The target was a phosphopantetheine-binding protein from Micromonosporaceae, possibly a single domain of it: MIIESPVDTPSVPWHPRYEQVLREHLPDAAATLRGSDSLFDLGLDSFDMVELLVALEAAFGVIFPDETLTADTFATVGSLWAALAELLPTPPDGLADNSPPRADDRSGGR

The starting binder was a nanobody of 125 residues: DVQLVESGGGLVQPGGSLRLSCAASGRTFSSLAMGWFRQAPGKEREFVVAITSGGSTEDAVSLEGRFTISRDNAKNTVYLQINSLRPEDTAVYYCASNDPTRLRLLRRPIFYGYWGQGTLVTVSS

Structure prediction before any mutation:
């Protein structure tokens, strides 16, 4: 992938609300979460998975399809986010190109 | 913590019936949801049937109603009645439990925190 912006230091690929809910169920999580981090290694057990699932469904107004409720989905921070993201509405097309570039932050209020 | 011990497995003939038991200890049994799963050689663990703490049940449609779960809260035991046994029912059968949860989640092994060691059912062809 060729990226035109050299100032795109990695930001987390997930919605801030996702991380907020996730951390409520991972009290020992490090200050930085990465998509490759194993949820089990971060302390999420089967009981926490149920609570986390219900909390995510409530926070985003979605219901995970039964076929997505697998060990692979709950393997990592990134895999769970990917399954959730598939359920979220796509932003309206008109908004996708209207966002100001993050790196172009001079008087960049809109 | 919950400990689960299955019993009643063995060798049976096709068309026969078998009753498996799962004794639970270590927590108030009446508050637990319970499920039965099975794993045939070379296959993934498969949902068979589950029962909520309130007694509502759910079974795998592919098993055509041949598998029935029941619970006896006075004995802290769940049962799996298997009827019309077929060679493809040969598997290790696992009892599993969780705290109360939504019925839809009981089909998935990832939502069960406690598991028995399993009991082997062999249906001779």
């Amino acid at each position: 992938m060729i990226i035109e912006s050299p100032v795109d230091t990695p930001s987390v690929p997930w919605h801030p609300r996702y991380e907020q809910v996730l951390r409520e169920h991972l009290p020992d999580a490090a200050a930085t979460l990465r998509g490759s981090d194993s949820l089990f290694d971060l302390g999420l057990d089967s009981f926490d998975m149920v609570e986390l699932l219900v909390a995510l469904e409530a926070a985003f107004g979605v219901i995970f399809p039964d076929e997505t409720l697998t060990a692979d989905t709950f393997a990592t921070v990134g895999s769970l986010w990917a399954a959730l993201a598939e359920l979220l509405p796509t932003p309206p097309d008109g908004l996708a190109d209207n966002s100001p570039p993050r790196a172009d932050d001079r008087s960049g209020g809109r | 913590d919950v400990q689960l011990v299955e019993s009643g497995g063995g060798l049976v003939q096709p068309g026969g019936s078998l009753r498996l038991s799962c004794a639970a200890s270590g927590r108030t049994f009446s508050s637990l949801a319970m499920g039965w799963f099975r794993q045939a050689p070379g296959k993934e663990r498969e949902f068979v049937v589950a029962i909520t703490s309130g007694g509502s049940t759910e079974d795998a449609v592919s098993l055509e109603g041949r598998f029935t779960i029941s619970r006896d809260n006075a004995k802290n035991t769940v049962y799996l009645q298997i009827n019309s046994l077929r060679p493809e029912d040969t598997a290790v059968y696992y009892c599993a439990s969780n705290d109360p949860t939504r019925l839809r989640l009981l089909r998935r092994p990832i939502f069960y925190g406690y598991w028995g060691q399993g009991t082997l059912v062999t249906v001779s062809s």

The site comprised the target's helical residues Ser46, Phe47, Met49, Val50, Glu51, Leu53, Val54, Glu57, Asp66, Ala71 and Phe74, and its loop residues Ile63, Phe64, Leu69 and Thr70. Numbering is sequential along each chain and follows no antibody scheme. Every structure and outcome described here was computed, not measured.

Each trial was compared with the reference, the best design up to that point. The starting nanobody had no reliable pose on the target. All mutations were in the binder, in its CDR3 loop unless otherwise stated.

The first trial made N98D + I110A, with no dependable contacts for either Asn98 or Ile110. Under these mutations, the interface was predicted to become weaker. The variant also lacked a settled pose, so no structural cause could be assigned.

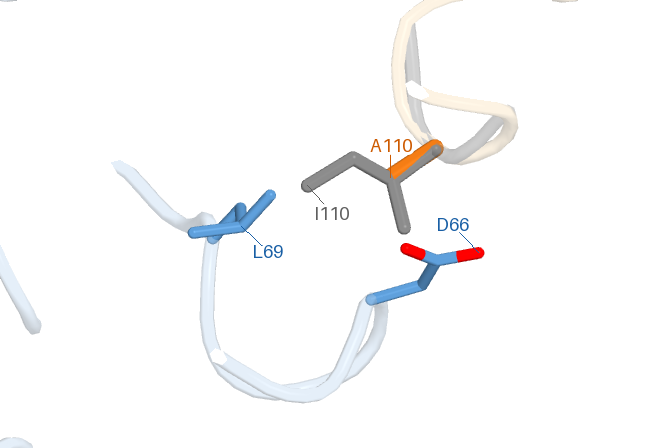
I110A near target Asp66 and Leu69, with the old binder laid onto the new pose; in close-ups the old side chain is gray, the new one orange and the target's residues blue. In every panel, a dashed line is a polar contact in that particular model; a bond that most other predictions lack is treated as absent in the text.

Trial 2, R104H + Y114F, replaced Arg104 and Tyr114, whose partners were equally uncertain. The pair was computed to be unfavorable for binding. Again no trustworthy pose emerged to explain the result.

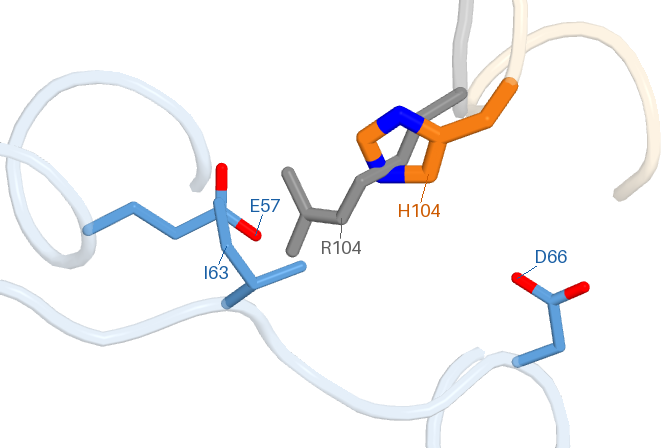
R104H near target Glu57, Ile63 and Asp66, with the old binder laid onto the new pose.

Trial 3, R108F + I110V, changed Arg108 and Ile110, neither yet with a defined contact. In comparison to the reference, this binder showed a large gain in predicted affinity, and it became the new reference. Phe108 packed against target Asp66 and Leu69. Val110 lay against Thr70, Ala71 and Phe74 and made a backbone hydrogen bond to Ser46. An aromatic ring beside a compact aliphatic group plausibly suited this partly nonpolar surface, though neither mutation could be credited alone.

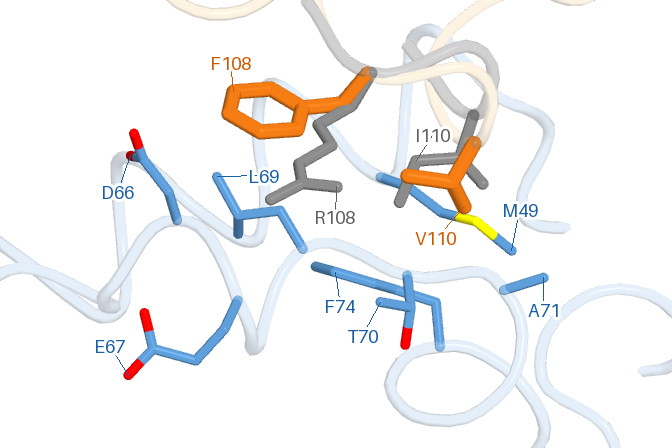
R108F + I110V with target Asp66, Leu69, Thr70, Ala71 and Phe74.

Trial 4, R104L, removed an arginine that formed a salt bridge with target Glu57 and a hydrogen bond to the backbone of Phe64. The model suggested that this left affinity far lower than before. The binder no longer held a reliable pose, probably because leucine offers neither a charge nor a side-chain hydrogen-bond donor.

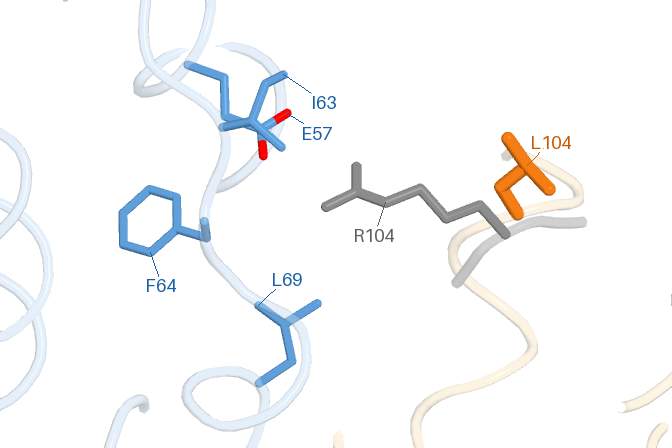
R104L with target Glu57, Ile63, Phe64 and Leu69.

Trial 5, R104V, put a shorter, branched side chain in place of the same link to Glu57 and Phe64. Its predicted effect on binding was strongly negative. Val104 only grazed target Asp66. Together, the two substitutions implied that the position depended on arginine's reach and polar tip.

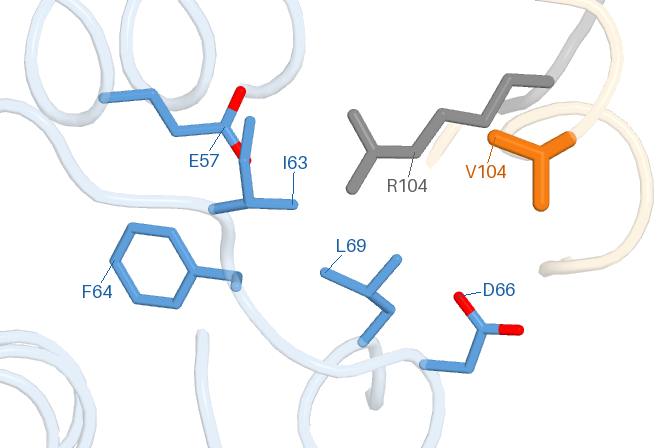
R104V with target Glu57, Phe64 and Asp66.

Trial 6, F108Y, added a hydroxyl to the ring resting on target Asp66 and Leu69. Under this mutation, the modelled interface became much weaker. Tyr108 kept the packing and hydrogen-bonded to Asp66, but binder Arg107 lost its salt bridge to that aspartate. The hydroxyl may have competed for the carboxylate, so that the new bond was no net gain.

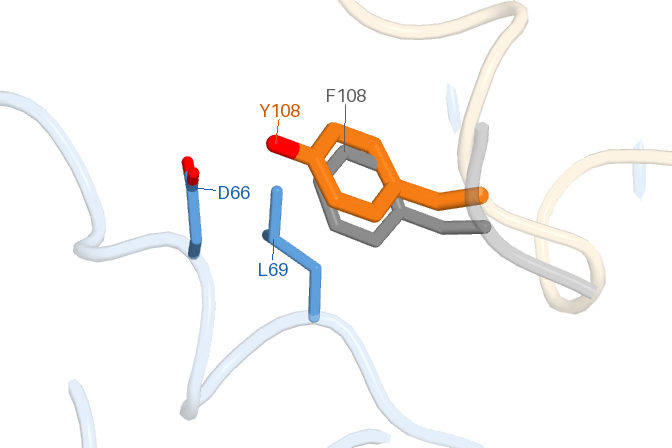
F108Y with target Asp66 and Leu69.

Trial 7 made P100I + T101S. Pro100 had no persistent target contact, and Thr101 only brushed target Val50. The pair was predicted to be favorable for binding and was carried forward. Neither new residue touched the target steadily, so the contacts did not explain the gain. Replacing the proline may have freed the loop's backbone, but that change was not tested separately.

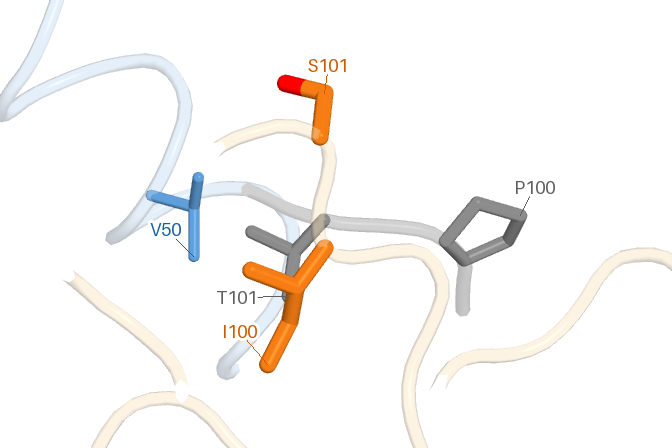
P100I + T101S near target Val50.

Trial 8 made N98G + Y112N. Asn98 lightly touched target Ser46 and Phe47, and the backbone of Tyr112 hydrogen-bonded to Ser46. Relative to the reference, the variant showed a loss of predicted affinity. Gly98 only skimmed Phe47, and Asn112 kept a faint contact with Ser46 without the hydrogen bond. Binder Arg104 gained a salt bridge to Asp66 as Arg107 lost its own, and Tyr114 settled against Phe47. The loop appeared to have shifted, with the new contacts failing to repay the old.

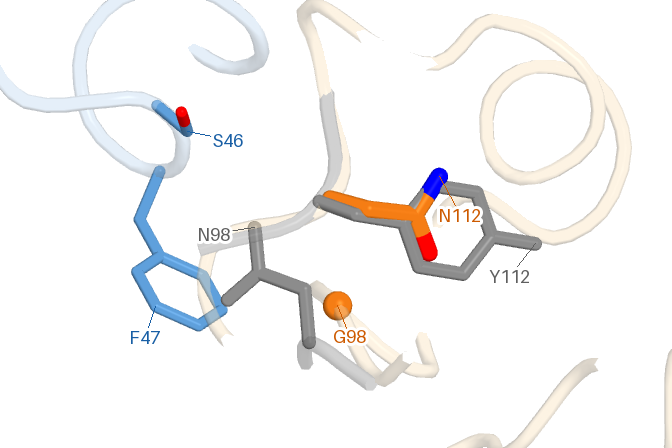
N98G + Y112N with target Ser46 and Phe47.

Trial 9 made R107Y + F111Y. Arg107 paired with target Asp66, while Phe111 sat among Met49, Val50, Leu53, Leu69 and Phe74. The model put affinity far lower than before, and no dependable pose remained. Removing the charge or bringing a hydroxyl into a hydrophobic patch could each have been responsible.

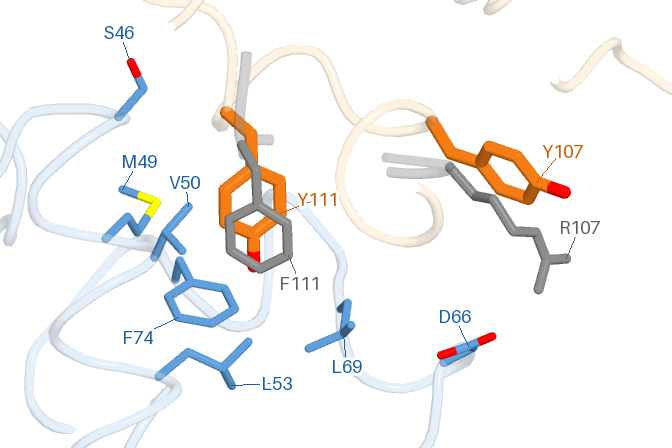
R107Y + F111Y with target Met49, Val50, Leu53, Asp66, Leu69 and Phe74.

Trial 10, V110A, trimmed the valine that packed against target Thr70, Ala71 and Phe74 and bonded through its backbone to Ser46. The computed effect on binding was strongly negative. Ala110 reached only Thr70, and the backbone bonds to Ser46 from both binder position 110 and Tyr112 disappeared. Valine's branches probably helped to seat this whole stretch of the loop.

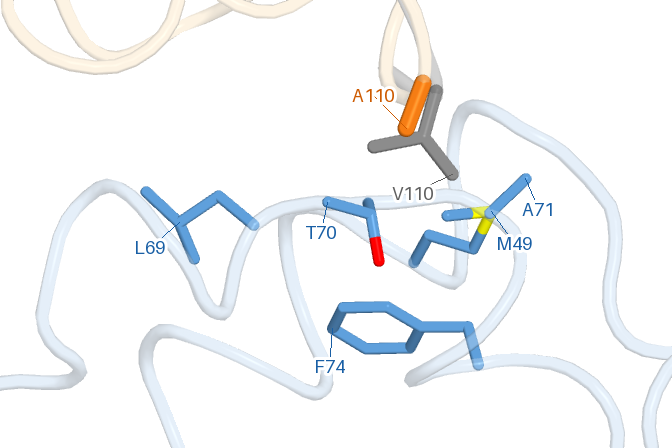
V110A with target Thr70, Ala71 and Phe74.

Trial 11, D99I, replaced an aspartate lying against target Phe47. Under this mutation, the interface was predicted to become stronger, and the variant became the reference. Ile99 also packed against Phe47, where a hydrocarbon side chain was probably a better partner than a carboxylate, which is costly to strip of water. The bonds around target Ser46 rearranged too. Binder Asn98 now hydrogen-bonded to its side chain and backbone, and the Gly113 backbone also bonded to it. Val110 and Tyr112 gave up their bonds to Ser46, and Val110 lost contact with Phe74.

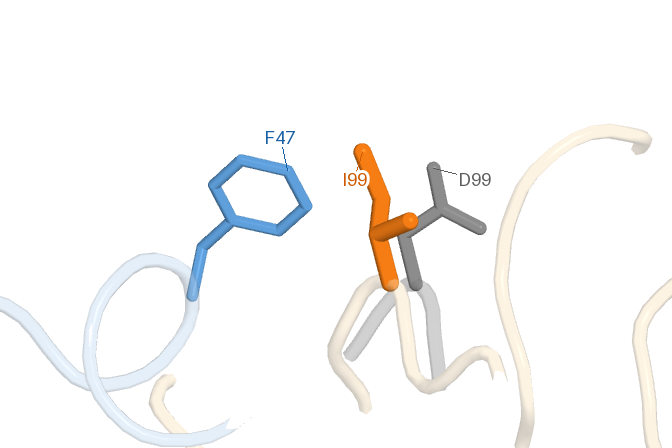
D99I with target Phe47.

Trial 12, S31T + A33S, altered Ser31 and Ala33 in CDR1, neither in steady contact with the target. The pair was computed to be unfavorable for binding. The new residues made no lasting contact either, leaving the loss unexplained by the interface.

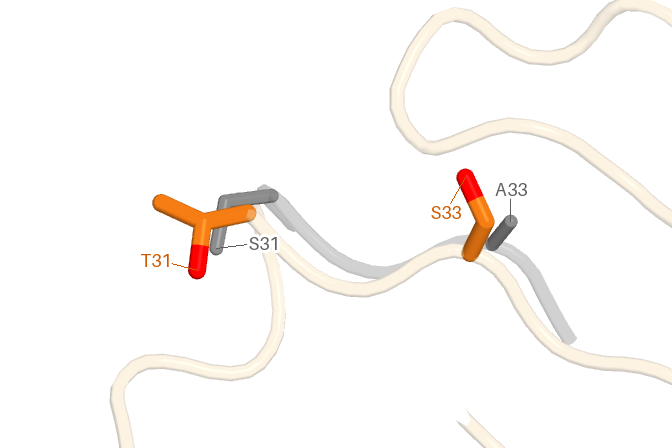
S31T + A33S, with no target residue close enough to be drawn.

Trial 13, V110R + F111W, enlarged both Val110, on target Thr70 and Ala71, and Phe111, in the hydrophobic patch around Met49 and Phe74. Compared with the reference, the binder showed a large loss of predicted affinity. It had no reliable pose. Crowding by either side chain, or a charge on a largely nonpolar surface, could have been the cause.

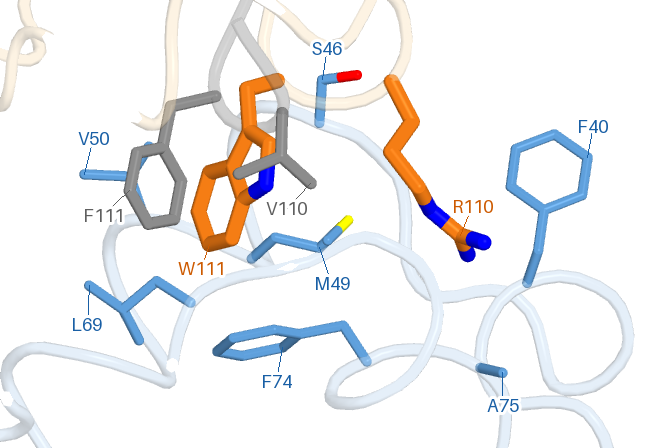
V110R + F111W with target Met49, Val50, Leu69 and Phe74.

Trial 14, R102L + L105P, replaced Arg102, which lay against target Val54, and Leu105, which lay against Leu53. The model suggested that affinity was left far lower than before, and the pose became uncertain. Proline may have distorted the loop while giving up leucine's packing, but the loss of Arg102 could also have contributed.

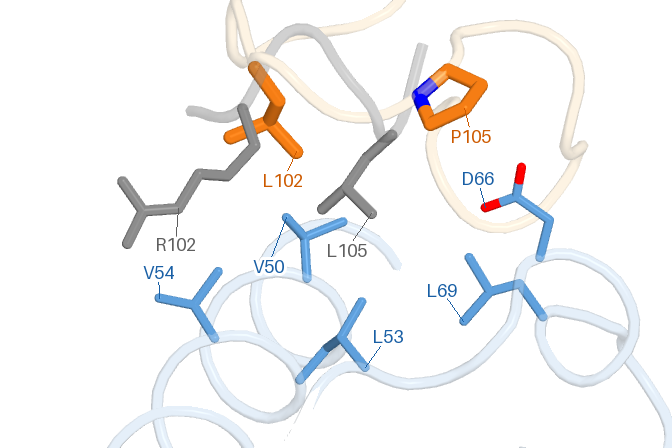
R102L + L105P with target Val50, Leu53 and Val54.

Trial 15, R104N + F111M, changed the arginine linked to target Glu57 and Phe64 together with the phenylalanine in the hydrophobic patch. The predicted effect on binding was strongly negative, and no credible pose survived. Asparagine, though polar, is short and neutral. Since losing Arg104 alone had already been so damaging, the trial said little about methionine at position 111.

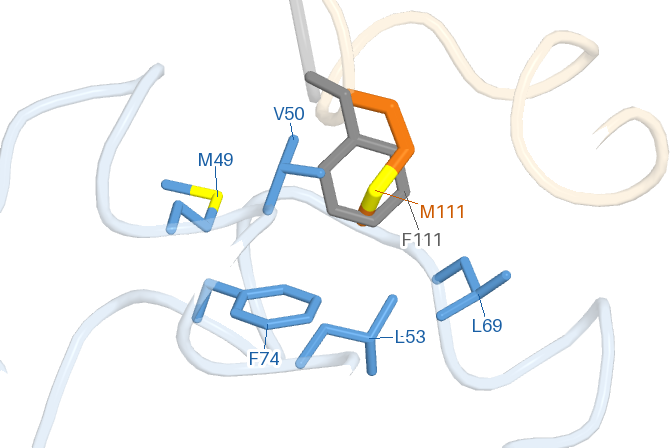
F111M with target Met49, Val50, Leu53, Leu69 and Phe74.

Trial 16 made I100V + F108Y. Ile100 by now packed against target Val50, and Phe108 still rested on Asp66 and Leu69. Under these mutations, the modelled interface became much weaker. Val100 stayed on Val50, and Tyr108 again added a hydrogen bond to Asp66 while keeping its packing. Binder Asn98 and Gly113 lost their bonds to Ser46, although Val110 regained one. Given trial 6, the tyrosine was the likelier cause, but this time the Arg107 salt bridge was not among the losses. A more general disturbance of the loop's seating would fit both results.

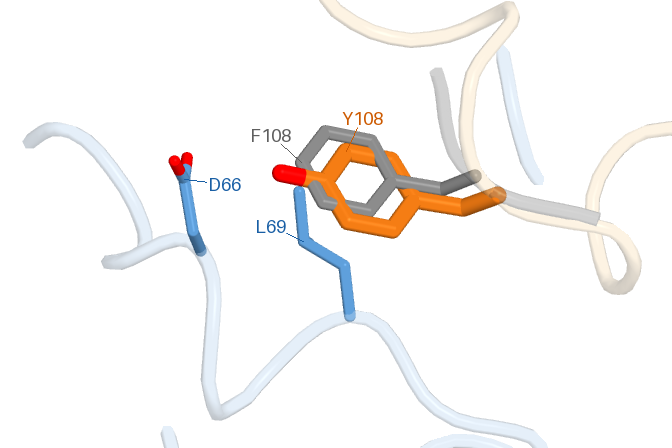
F108Y with target Asp66 and Leu69.

Trial 17, F108L, exchanged the ring on target Asp66 and Leu69 for an aliphatic side chain. It was predicted to be highly unfavorable for binding. The binder lost its defined pose, suggesting that hydrophobicity was not enough and that the ring's size or flat shape mattered.

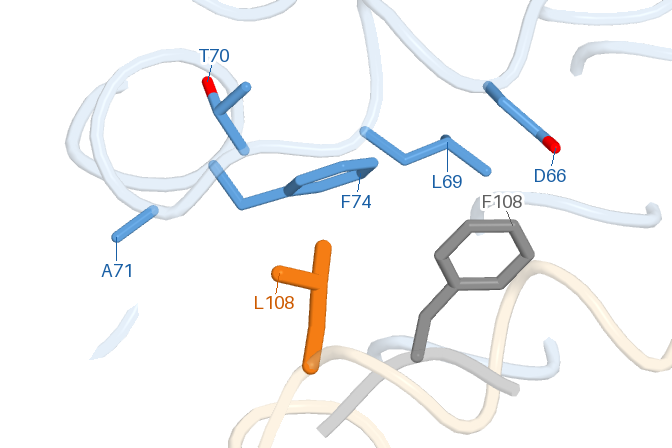
F108L with target Asp66, Leu69, Thr70, Ala71 and Phe74.

Trial 18, I99V + Y112N, shortened Ile99, which packed against target Phe47, and replaced Tyr112, now only in light contact with Ser46. In comparison to the reference, the binder showed a large drop in computed affinity, with no trustworthy pose. Y112N had also featured in the setback of trial 8, so the tyrosine may have supported the loop, but it was never changed alone.

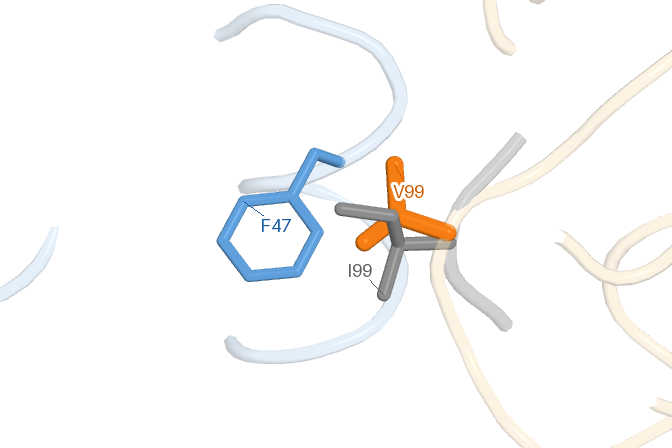
I99V near target Phe47, with the variant laid onto the earlier design's pose.

Trial 19, F108K, put a positive charge in place of the ring on target Asp66 and Leu69. The model suggested that this left affinity far lower than before. Lys108 packed against both residues, formed a salt bridge with Asp66 and hydrogen-bonded to its backbone, while binder Val110 gained contact with Met49. However, binder Asn98 lost its bond to the Ser46 backbone, and Arg104 its bond to the Phe64 backbone. As with tyrosine, local polar gains seemed to come at the expense of the loop's wider fit.

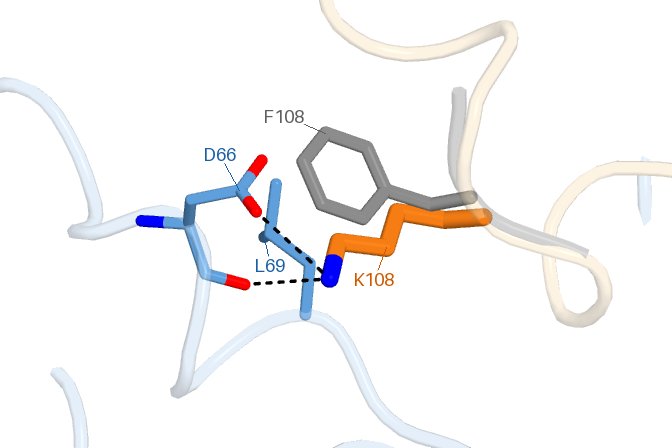
F108K with target Asp66 and Leu69.

The best design was the one from trial 11, carrying D99I + P100I + T101S + R108F + I110V. It was predicted to bind far better than the starting nanobody, with moderate confidence in its modelled interface.

Its sequence was: DVQLVESGGGLVQPGGSLRLSCAASGRTFSSLAMGWFRQAPGKEREFVVAITSGGSTEDAVSLEGRFTISRDNAKNTVYLQINSLRPEDTAVYYCASNIISRLRLLRFPVFYGYWGQGTLVTVSS

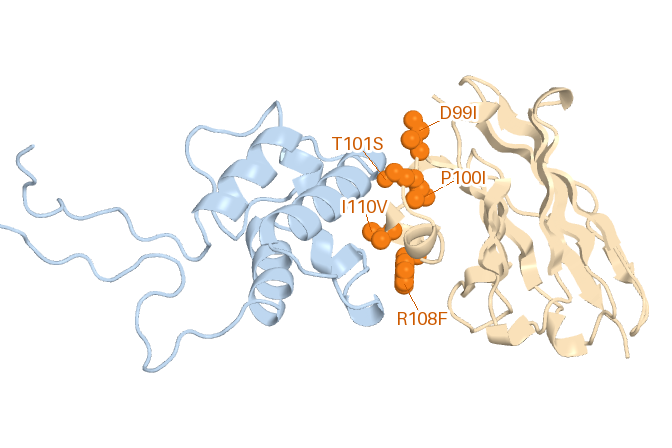
The whole final complex, with the target pale blue, the binder pale orange and the side chains that differ from the start as orange spheres.

The predictions favored a CDR3 that covered the target's hydrophobic surface and secured it with polar bonds. Single mutations gave the clearest support for Arg104 reaching target Glu57 and the Phe64 backbone, Phe108 on Asp66 and Leu69, Val110 on Thr70 and Ala71, and a nonpolar Ile99 on Phe47. Phe111 occupied the patch formed by Met49, Val50, Leu53, Leu69 and Phe74, and Arg107 paired with Asp66, though neither was tested alone. Binder Ile100, Arg102 and Leu105 packed along target Val50, Val54 and Leu53, respectively, while Asn98 and the Gly113 backbone held Ser46.

The predictions disfavored shorter, neutral side chains at binder position 104, alanine at 110, an acidic residue at 99, and tyrosine, leucine or lysine at 108. At that last position, extra polar bonds to Asp66 did not make up for losing the plain phenyl ring.